Target, a bacterial carrier domain-containing protein: MKEKILNILKDIRPEFDFTASLNFIEDGMLDSFDIVTLVSELEDNFDVLIDGEDVIPENFDSIESIMNIIQKSKK

Starting antibody Fv: VH: QVQLVESGPALVKPTQTLTLTCSFSGFSFSTKGLVVSWIRQPPGKALEWLALITSNDLAFYSSSLKTRLTISKDTSKSQVVLTMTNMDPVDTATYYCARYERPPGSKEPQLQLWGRGTLVTVSS VL: QPVLTQPPSASGTPGQRVTISCSGSSSDIGNLRISWYQQVPGTAPKLLIYGNDKRPSGVPDRFSGSKSATSASLAISGLQSEDEADYYCAAYGTDIDDLLVFGGGTKLTVL

This is the structural model for those sequences.
């Protein structure tokens, strides 16, 4: 799961090392459209449906946050 | 070949609900990576972003207008629909739909394909 | 959430180089990806520059973009009469509800 998420992030923003950040949003590594793109890629790659109410920056600011939102969105 | 075409009424009375349709032609409606935005421009004024919808039906709206806007898609018709309630003369504008694309060899998505726009006048 | 400020107008004569600025009002724009749109009166906007400095296919190389920590610039070299248009900078912000922000636009007149 973690490697797959890192590959998605690298494809969206190849200029950043997401393994070196404690908070992607505070570090300016993802903008609002990147989060929209990330959600679409996560849904496709993990076969989940992420609730629109969960699409907030805090849920996508780290690998752990992203893993938690994927697990929450499984059924 | 590849086009977006806006359609809807040219004239709307104050308080009425506006419904605009963005129809796609020259390409298949894809569930992956499709992002469509609506943008408006009052005559002689700046561009204003209104709303966005993804192929997965995630919808986002301008904060100042979100209580009046609904965006949806109809995959079977290759259409995106914008509804705006309680129209006012200040909402007179040309309304555009635009498609967001990631071209081959580029990792950076771009808002490249625009419709020609449709003028909506709000007048009693 | 960024506010993008552009001068309301600019002018030049054929053959000149003109720059149009786009500055942030409340935050450092250094992490933002700036795009530029040309709008000839009566037509839809056309993408000129994306990712601060990249040109899509079909855009002449006399259009160029650059960005610093506090501002972005569109440069038009070899100014031509068909360059008379409105020019908008745009960026994606950090706020999901105001996802795409446009500058106020700059009307370029070719004298």
């Amino acid at each position: 799961m973690k490697e797959k998420i890192l590959n998605i992030l690298k494809d969206i923003r190849p200029e950043f090392d997401f393994t070196a950040s404690l908070n992607f949003i505070e570090d300016g590594m993802l903008d609002s459209f990147d989060i929209v793109t990330l959600v679409s890629e996560l849904e496709d790659n993990f076969d989940v449906l992420i609730d629109g109410e969960d699409v907030i920056p805090e849920n996508f600011d780290s690998i752990e946050s992203i893993m938690n939102i994927i697990q929450k969105s499984k059924k | 070949q590849v086009q977006l075409v806006e359609s809807g009424p040219a004239l709307v009375k104050p308080t009425q609900t506006l419904t605009l349709t963005c129809s796609f032609s020259g390409f298949s409606f894809s569930t992956k990576g499709l992002v469509v935005s609506w943008i408006r421009q009052p005559p002689g004024k700046a561009l204003e972003w209104l709303a966005l919808i993804t192929s997965n039906d995630l919808a986002f709206y301008s904060s100042s207008l979100k209580t009046r806007l609904t965006i949806s898609k109809d995959t079977s018709k290759s259409q995106v629909v914008l509804t705006m309630t309680n129209m006012d003369p200040v909402d007179t504008a040309t309304y555009y739909c635009a498609r967001y694309e990631r071209p081959p060899g580029s990792k950076e998505p771009q808002l490249q394909l625009w419709g020609r726009g449709t003028l909506v006048t709000v007048s009693s | 959430q960024p506010v993008l400020t552009q001068p309301p107008s600019a002018s030049g004569t054929p053959g000149q180089r003109v720059t149009i600025s786009c500055s942030g009002s409340s935050s450092d724009i250094g992490n933002l990806r700036i795009s530029w749109y040309q709008q000839v009166p009566g037509t839809a906007p056309k993408l000129l520059i994306y990712g601060n400095d990249k040109r899509p296919s079909g855009v002449p190389d006399r259009f160029s973009g650059s960005k610093s920590a506090t501002s972005a610039s569109l440069a038009i070299s070899g100014l031509q009469s068909e360059d008379e248009a409105d020019y908008y900078c745009a960026a994606y912000g950090t706020d999901i509800d105001d996802l795409l922000v446009f500058g106020g636009g700059t009307k370029l007149t070719v004298l």

HC and LC mark the antibody's heavy and light chains, numbered sequentially along each chain shown; residues with neither label belong to the target. The site is largely helical, with hydrophobic Phe33, Ile35, Val36, Val39 and Val55 alongside Ser32, Arg13 and acidic residues such as Asp11, Asp31 and Asp34. The structures and binding effects here are plausible, but all are computed rather than measured.

## Serine at HC 100

Q: How does serine in place of HC Tyr100, in CDR-H3, rate as a change to predicted binding?

A: Harmful, most likely. Tyrosine rests against Phe33, which the much smaller serine only grazes. HC Leu52 also loses Phe33, and new polar contacts elsewhere apparently cannot make up for the thinner packing. The starting antibody remains the working design.

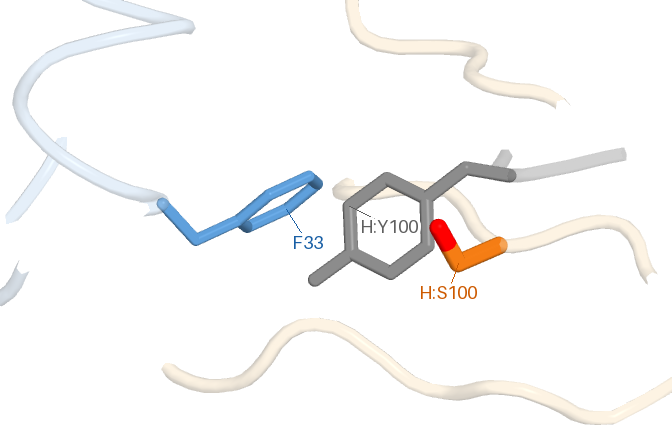
Serine in place of HC Tyr100 beside Phe33, with the old side chain gray, the new one orange and target residues blue. The close-ups each come from a single predicted structure, whose polar contacts are dashed; only those that persist from model to model count as bonds in the text.

## Phenylalanine at LC 92

Q: Is the mutant with phenylalanine in place of LC Tyr92, in CDR-L3, a predicted improvement over the working design?

A: Yes, an improvement. Both rings lie against Asp31 and Phe33, and HC Leu58 actually loses touch with Val55, so the contacts alone do not explain the gain. Perhaps tyrosine's hydroxyl pays a price for leaving water without finding a good partner. LC Phe92 joins the working design.

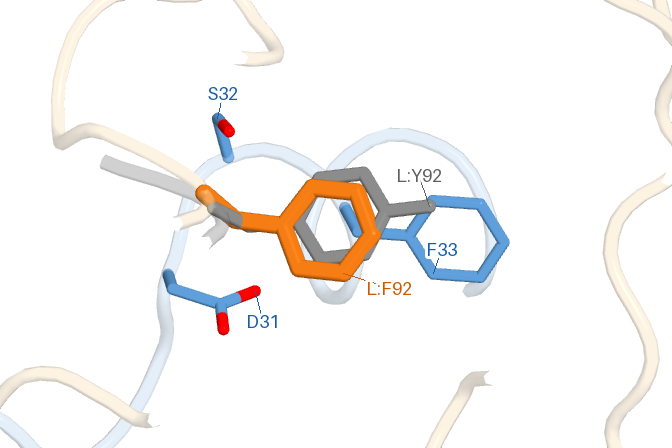
Phenylalanine in place of LC Tyr92, with Asp31, Ser32 and Phe33.

## Tryptophan at HC 102

Q: With tryptophan in place of HC Arg102, in CDR-H3, is the antibody expected to bind more tightly?

A: No, about as tightly. In the current model the arginine only brushes Thr37, while tryptophan reaches Phe33. That ring already has several partners, so another may add little. The working design keeps arginine.

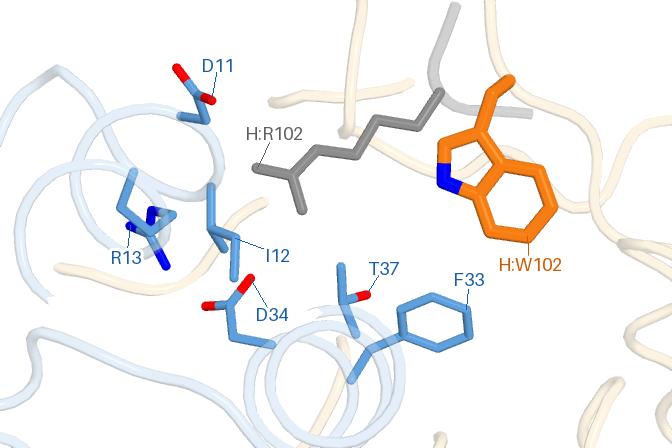
Tryptophan in place of HC Arg102, with Asp11, Arg13, Phe33, Asp34 and Thr37.

## Glutamate at LC 33

Q: What is the predicted effect of glutamate in place of LC Arg33, in CDR-L1?

A: Probably harmful. Arginine forms salt bridges with Asp31 and Asp34, although it lies against the like-charged Arg13. Glutamate pairs with Arg13 instead, but gives up the aspartates and sits near the negative Glu15. This patch seems to behave as acidic overall, so the arginine stays.

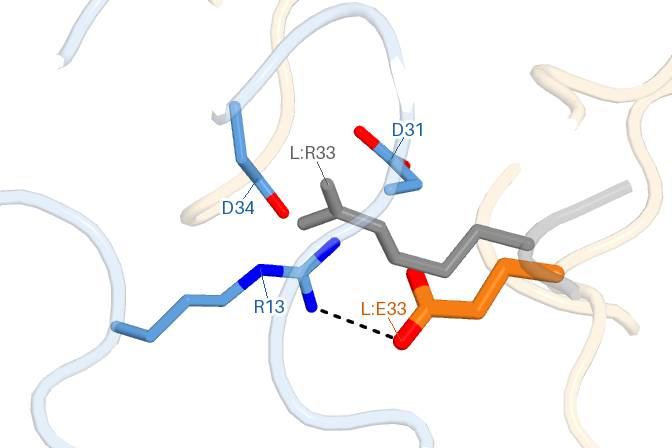
Glutamate in place of LC Arg33, with Arg13, Asp31 and Asp34.

## Arginine at HC 100

Q: Does arginine in place of HC Tyr100 improve on the working design in the model?

A: No, it's a large step backward. Arginine still meets Phe33 and adds salt bridges to Asp31 and Asp34, but it also comes close to Arg13, and the binding pose shifts. HC Pro109 leaves Phe33, and LC Arg33 loses its contacts with Asp31 and Arg13. The new charge may be competing for a patch that is already served. Tyrosine stays.

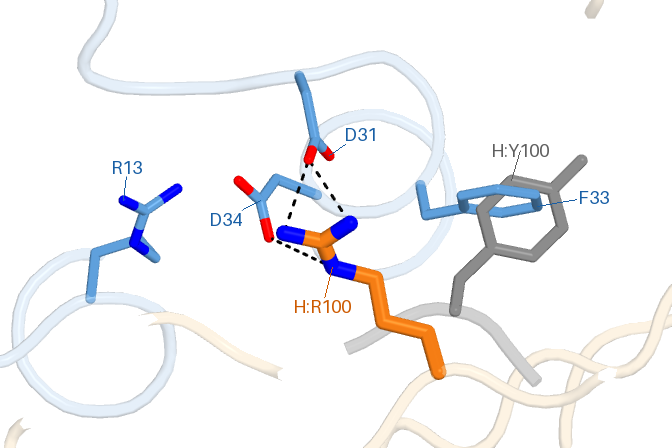
Arginine in place of HC Tyr100, with Arg13, Asp31, Phe33 and Asp34, and the old binder laid onto the new pose.

## Tryptophan at HC 100

Q: Should we expect tighter binding with tryptophan in place of HC Tyr100?

A: No, weaker binding is predicted. Tryptophan contacts Phe33 just as tyrosine does, while LC Arg33 stops resting on Arg13. The bulkier ring may fit this space less well, though the contacts give little to go on. The working design is unchanged.

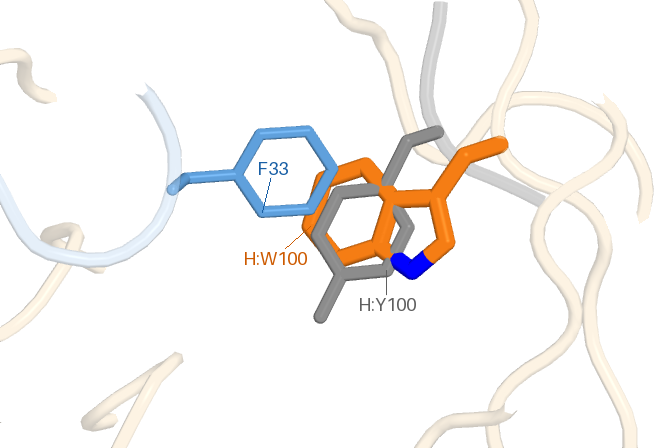
Tryptophan in place of HC Tyr100, beside Phe33.

## Arginine at HC 32

Q: How does the model rate arginine in place of HC Lys32, in CDR-H1?

A: As likely harmful. Either side chain makes a salt bridge to Glu41, and the visible loss is elsewhere, where LC Leu99 no longer nestles against Ser32. The link is unclear, but keeping a charge evidently does not guarantee the same outcome. Lysine is retained.

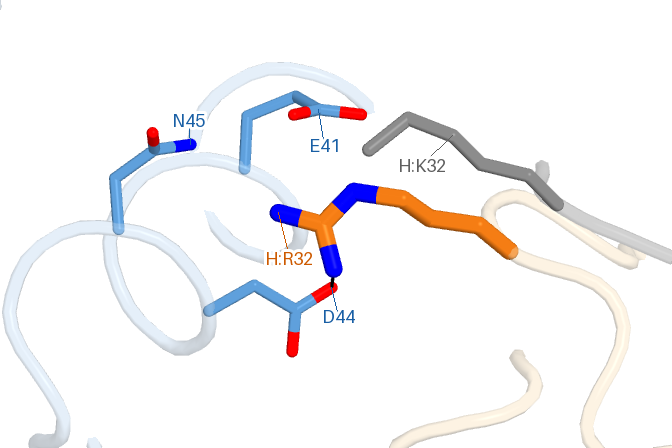
Arginine in place of HC Lys32, with Glu41, Asp44 and Asn45.

## Valine at HC 58

Q: Is valine in place of HC Leu58, in CDR-H2, a predicted improvement?

A: No, it's a step backward. Leucine packs against Val39, whereas valine, a carbon shorter, loses that contact and only skims Val55. LC Leu99 picks up Val36, but leucine's reach into this hydrophobic patch seems to matter more. HC Leu58 stays.

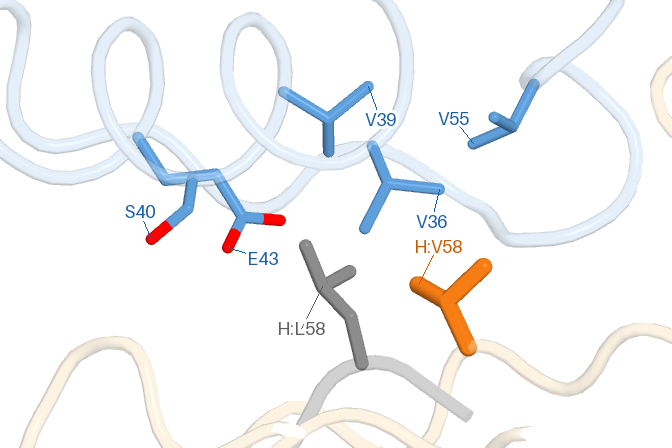
Valine in place of HC Leu58, with Val36, Val39 and Val55.

## Glycine at HC 100

Q: Does glycine in place of HC Tyr100 tighten predicted binding?

A: No, it weakens it greatly. With no side chain, the position has no lasting contact with the target. HC Arg102 now meets Phe33 and LC Asn31 hydrogen-bonds to the Gly28 backbone, yet neither makes up for the missing ring. Glycine may also loosen the loop. The working design keeps its tyrosine.

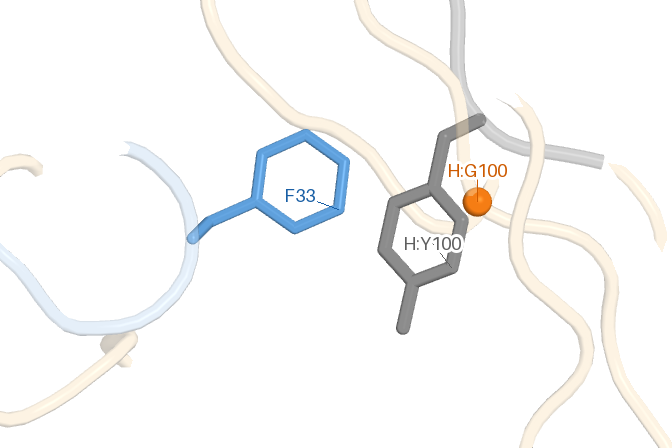
Glycine in place of HC Tyr100, with Phe33.

## Proline at LC 96

Q: How does proline in place of LC Ile96, in CDR-L3, rate for predicted binding?

A: Beneficial, most likely. Isoleucine touches Ser32 and Ile35; proline keeps Ile35 and trades the polar serine for hydrophobic Val36. Next door, LC Asp95 comes to rest on Pro57. Proline restricts the backbone, which may hold the loop in a shape that suits this surface. LC Pro96 is carried forward alongside LC Phe92.

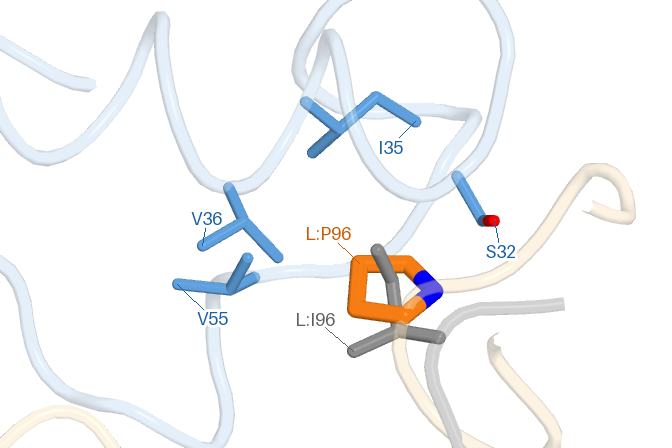
Proline in place of LC Ile96, with Ser32, Ile35, Val36 and Val55.

## Tyrosine at LC 96

Q: Is the mutant with tyrosine in place of LC Pro96 expected to improve on the working design?

A: No, it falls far behind. Tyrosine keeps Ile35 and reaches Pro57, but loses Val36, and LC Asp95 leaves Pro57. The heavy chain gains some contacts while dropping others, including the hydrogen bond from HC Asn56 to Asp44. A compact, constrained residue seems to suit this spot better than a large aromatic one, and proline stays.

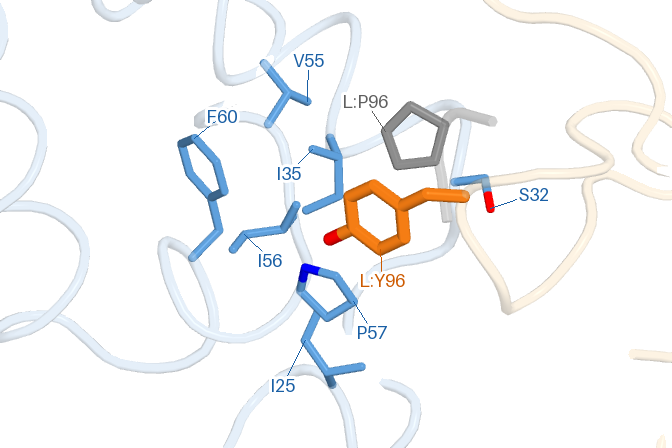
Tyrosine in place of LC Pro96, with Ile25, Ile35, Val55 and Pro57.

## Leucine at LC 92

Q: With leucine in place of LC Phe92, is binding predicted to be tighter?

A: No, less tight. Leucine has the same neighbors, Asp31 and Phe33, and the antibody even adds contacts with Asp44 and Ile25. The loss may come down to shape, since a flat ring can meet Phe33 more broadly than a branched chain can. Phenylalanine is kept.

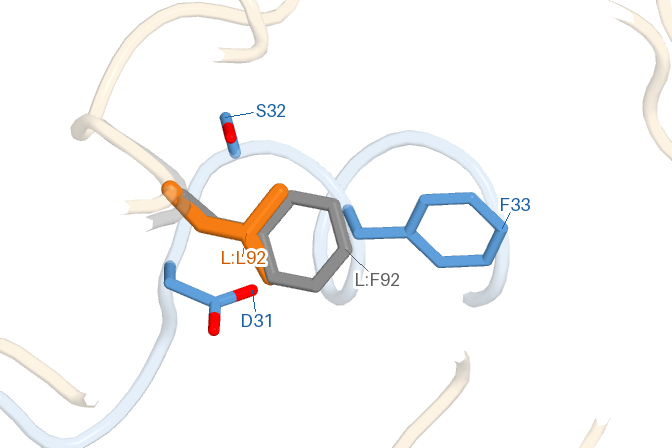
Leucine in place of LC Phe92, with Asp31, Ser32 and Phe33.

## Asparagine at LC 28

Q: What does asparagine in place of LC Asp28, in CDR-L1, do to predicted binding?

A: It is most likely neutral. Neither residue makes steady contact with the target, which probably explains why removing the charge matters so little. HC Asn56 loses Asp44 and HC Lys107 loses Pro14, without a clear net cost. The working design stands.

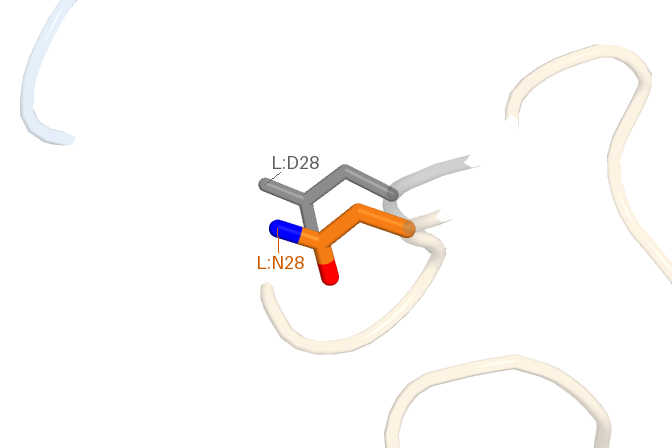
Asparagine in place of LC Asp28, with no target residue near enough to draw.

## Lysine at LC 31

Q: Is lysine in place of LC Asn31, in CDR-L1, an improvement in the model?

A: No, it's on par. Both residues lie against Gly28. Lysine adds a hydrogen bond to the Glu26 backbone, and LC Thr94 meets Ile25. A hydrogen bond from such a flexible side chain may be worth little more than the one to water it replaces. Asparagine remains.

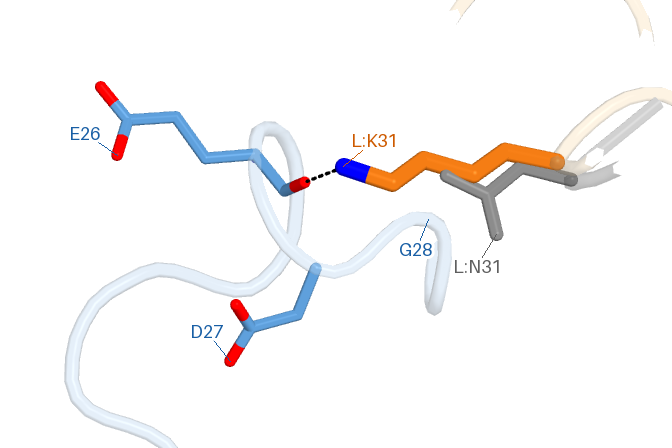
Lysine in place of LC Asn31, with Glu26, Asp27 and Gly28.

## Leucine at HC 100

Q: Is the antibody predicted to bind more tightly with leucine in place of HC Tyr100?

A: No, less tightly. Leucine preserves contact with Phe33, while LC Pro96 gains Pro57 and LC Leu99 loses its packing against Ser32. With serine, glycine, arginine and tryptophan also falling short, the position seems to need an aromatic ring of about tyrosine's size. Tyrosine stays.

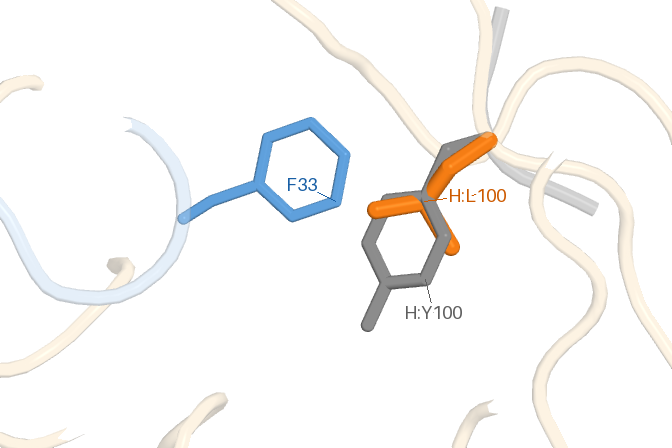
Leucine in place of HC Tyr100, beside Phe33.

## What this target wants

The best design carries phenylalanine in place of LC Tyr92 and proline in place of LC Ile96. It is predicted to bind far better than the starting antibody, and its interface is modelled with confidence.

Its sequence: VH: QVQLVESGPALVKPTQTLTLTCSFSGFSFSTKGLVVSWIRQPPGKALEWLALITSNDLAFYSSSLKTRLTISKDTSKSQVVLTMTNMDPVDTATYYCARYERPPGSKEPQLQLWGRGTLVTVSS VL: QPVLTQPPSASGTPGQRVTISCSGSSSDIGNLRISWYQQVPGTAPKLLIYGNDKRPSGVPDRFSGSKSATSASLAISGLQSEDEADYYCAAFGTDPDDLLVFGGGTKLTVL

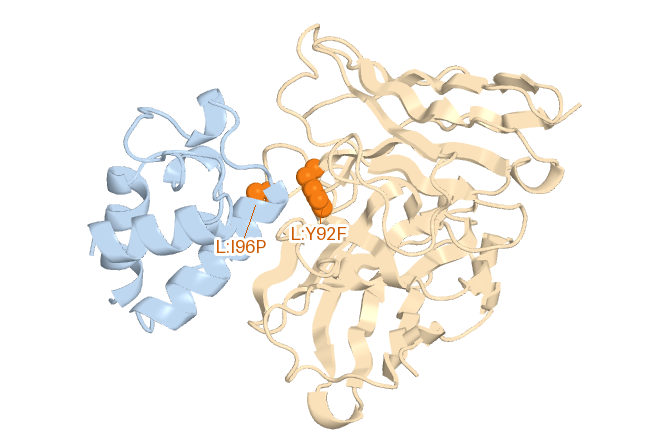
The whole final complex, with the target pale blue, the binder pale orange and the side chains that differ from the start as orange spheres.

The predictions favor a closely fitted hydrophobic cradle for Phe33, with tyrosine at HC 100 and phenylalanine at LC 92. HC Val35, HC Pro109 and LC Leu99 complete it, and the backbone of LC Gly93 and LC Leu99 hydrogen-bonds to Ser32, though these residues are never varied. On the neighboring hydrophobic surface, the models prefer compact proline at LC 96 against Ile35 and Val36, and leucine's reach at HC 58 toward Val39.

Among the charges, they favor arginine at LC 33 for Asp31 and Asp34, and lysine at HC 32 for Glu41. The changes tried at HC 102, LC 28 and LC 31 make little difference.

The predictions argue against shrinking, enlarging or charging HC 100, shortening HC 58, removing the ring at LC 92, placing a bulky ring at LC 96, or making LC 33 acidic. On this surface, the fit of a side chain appears to matter more than the extra contacts it brings.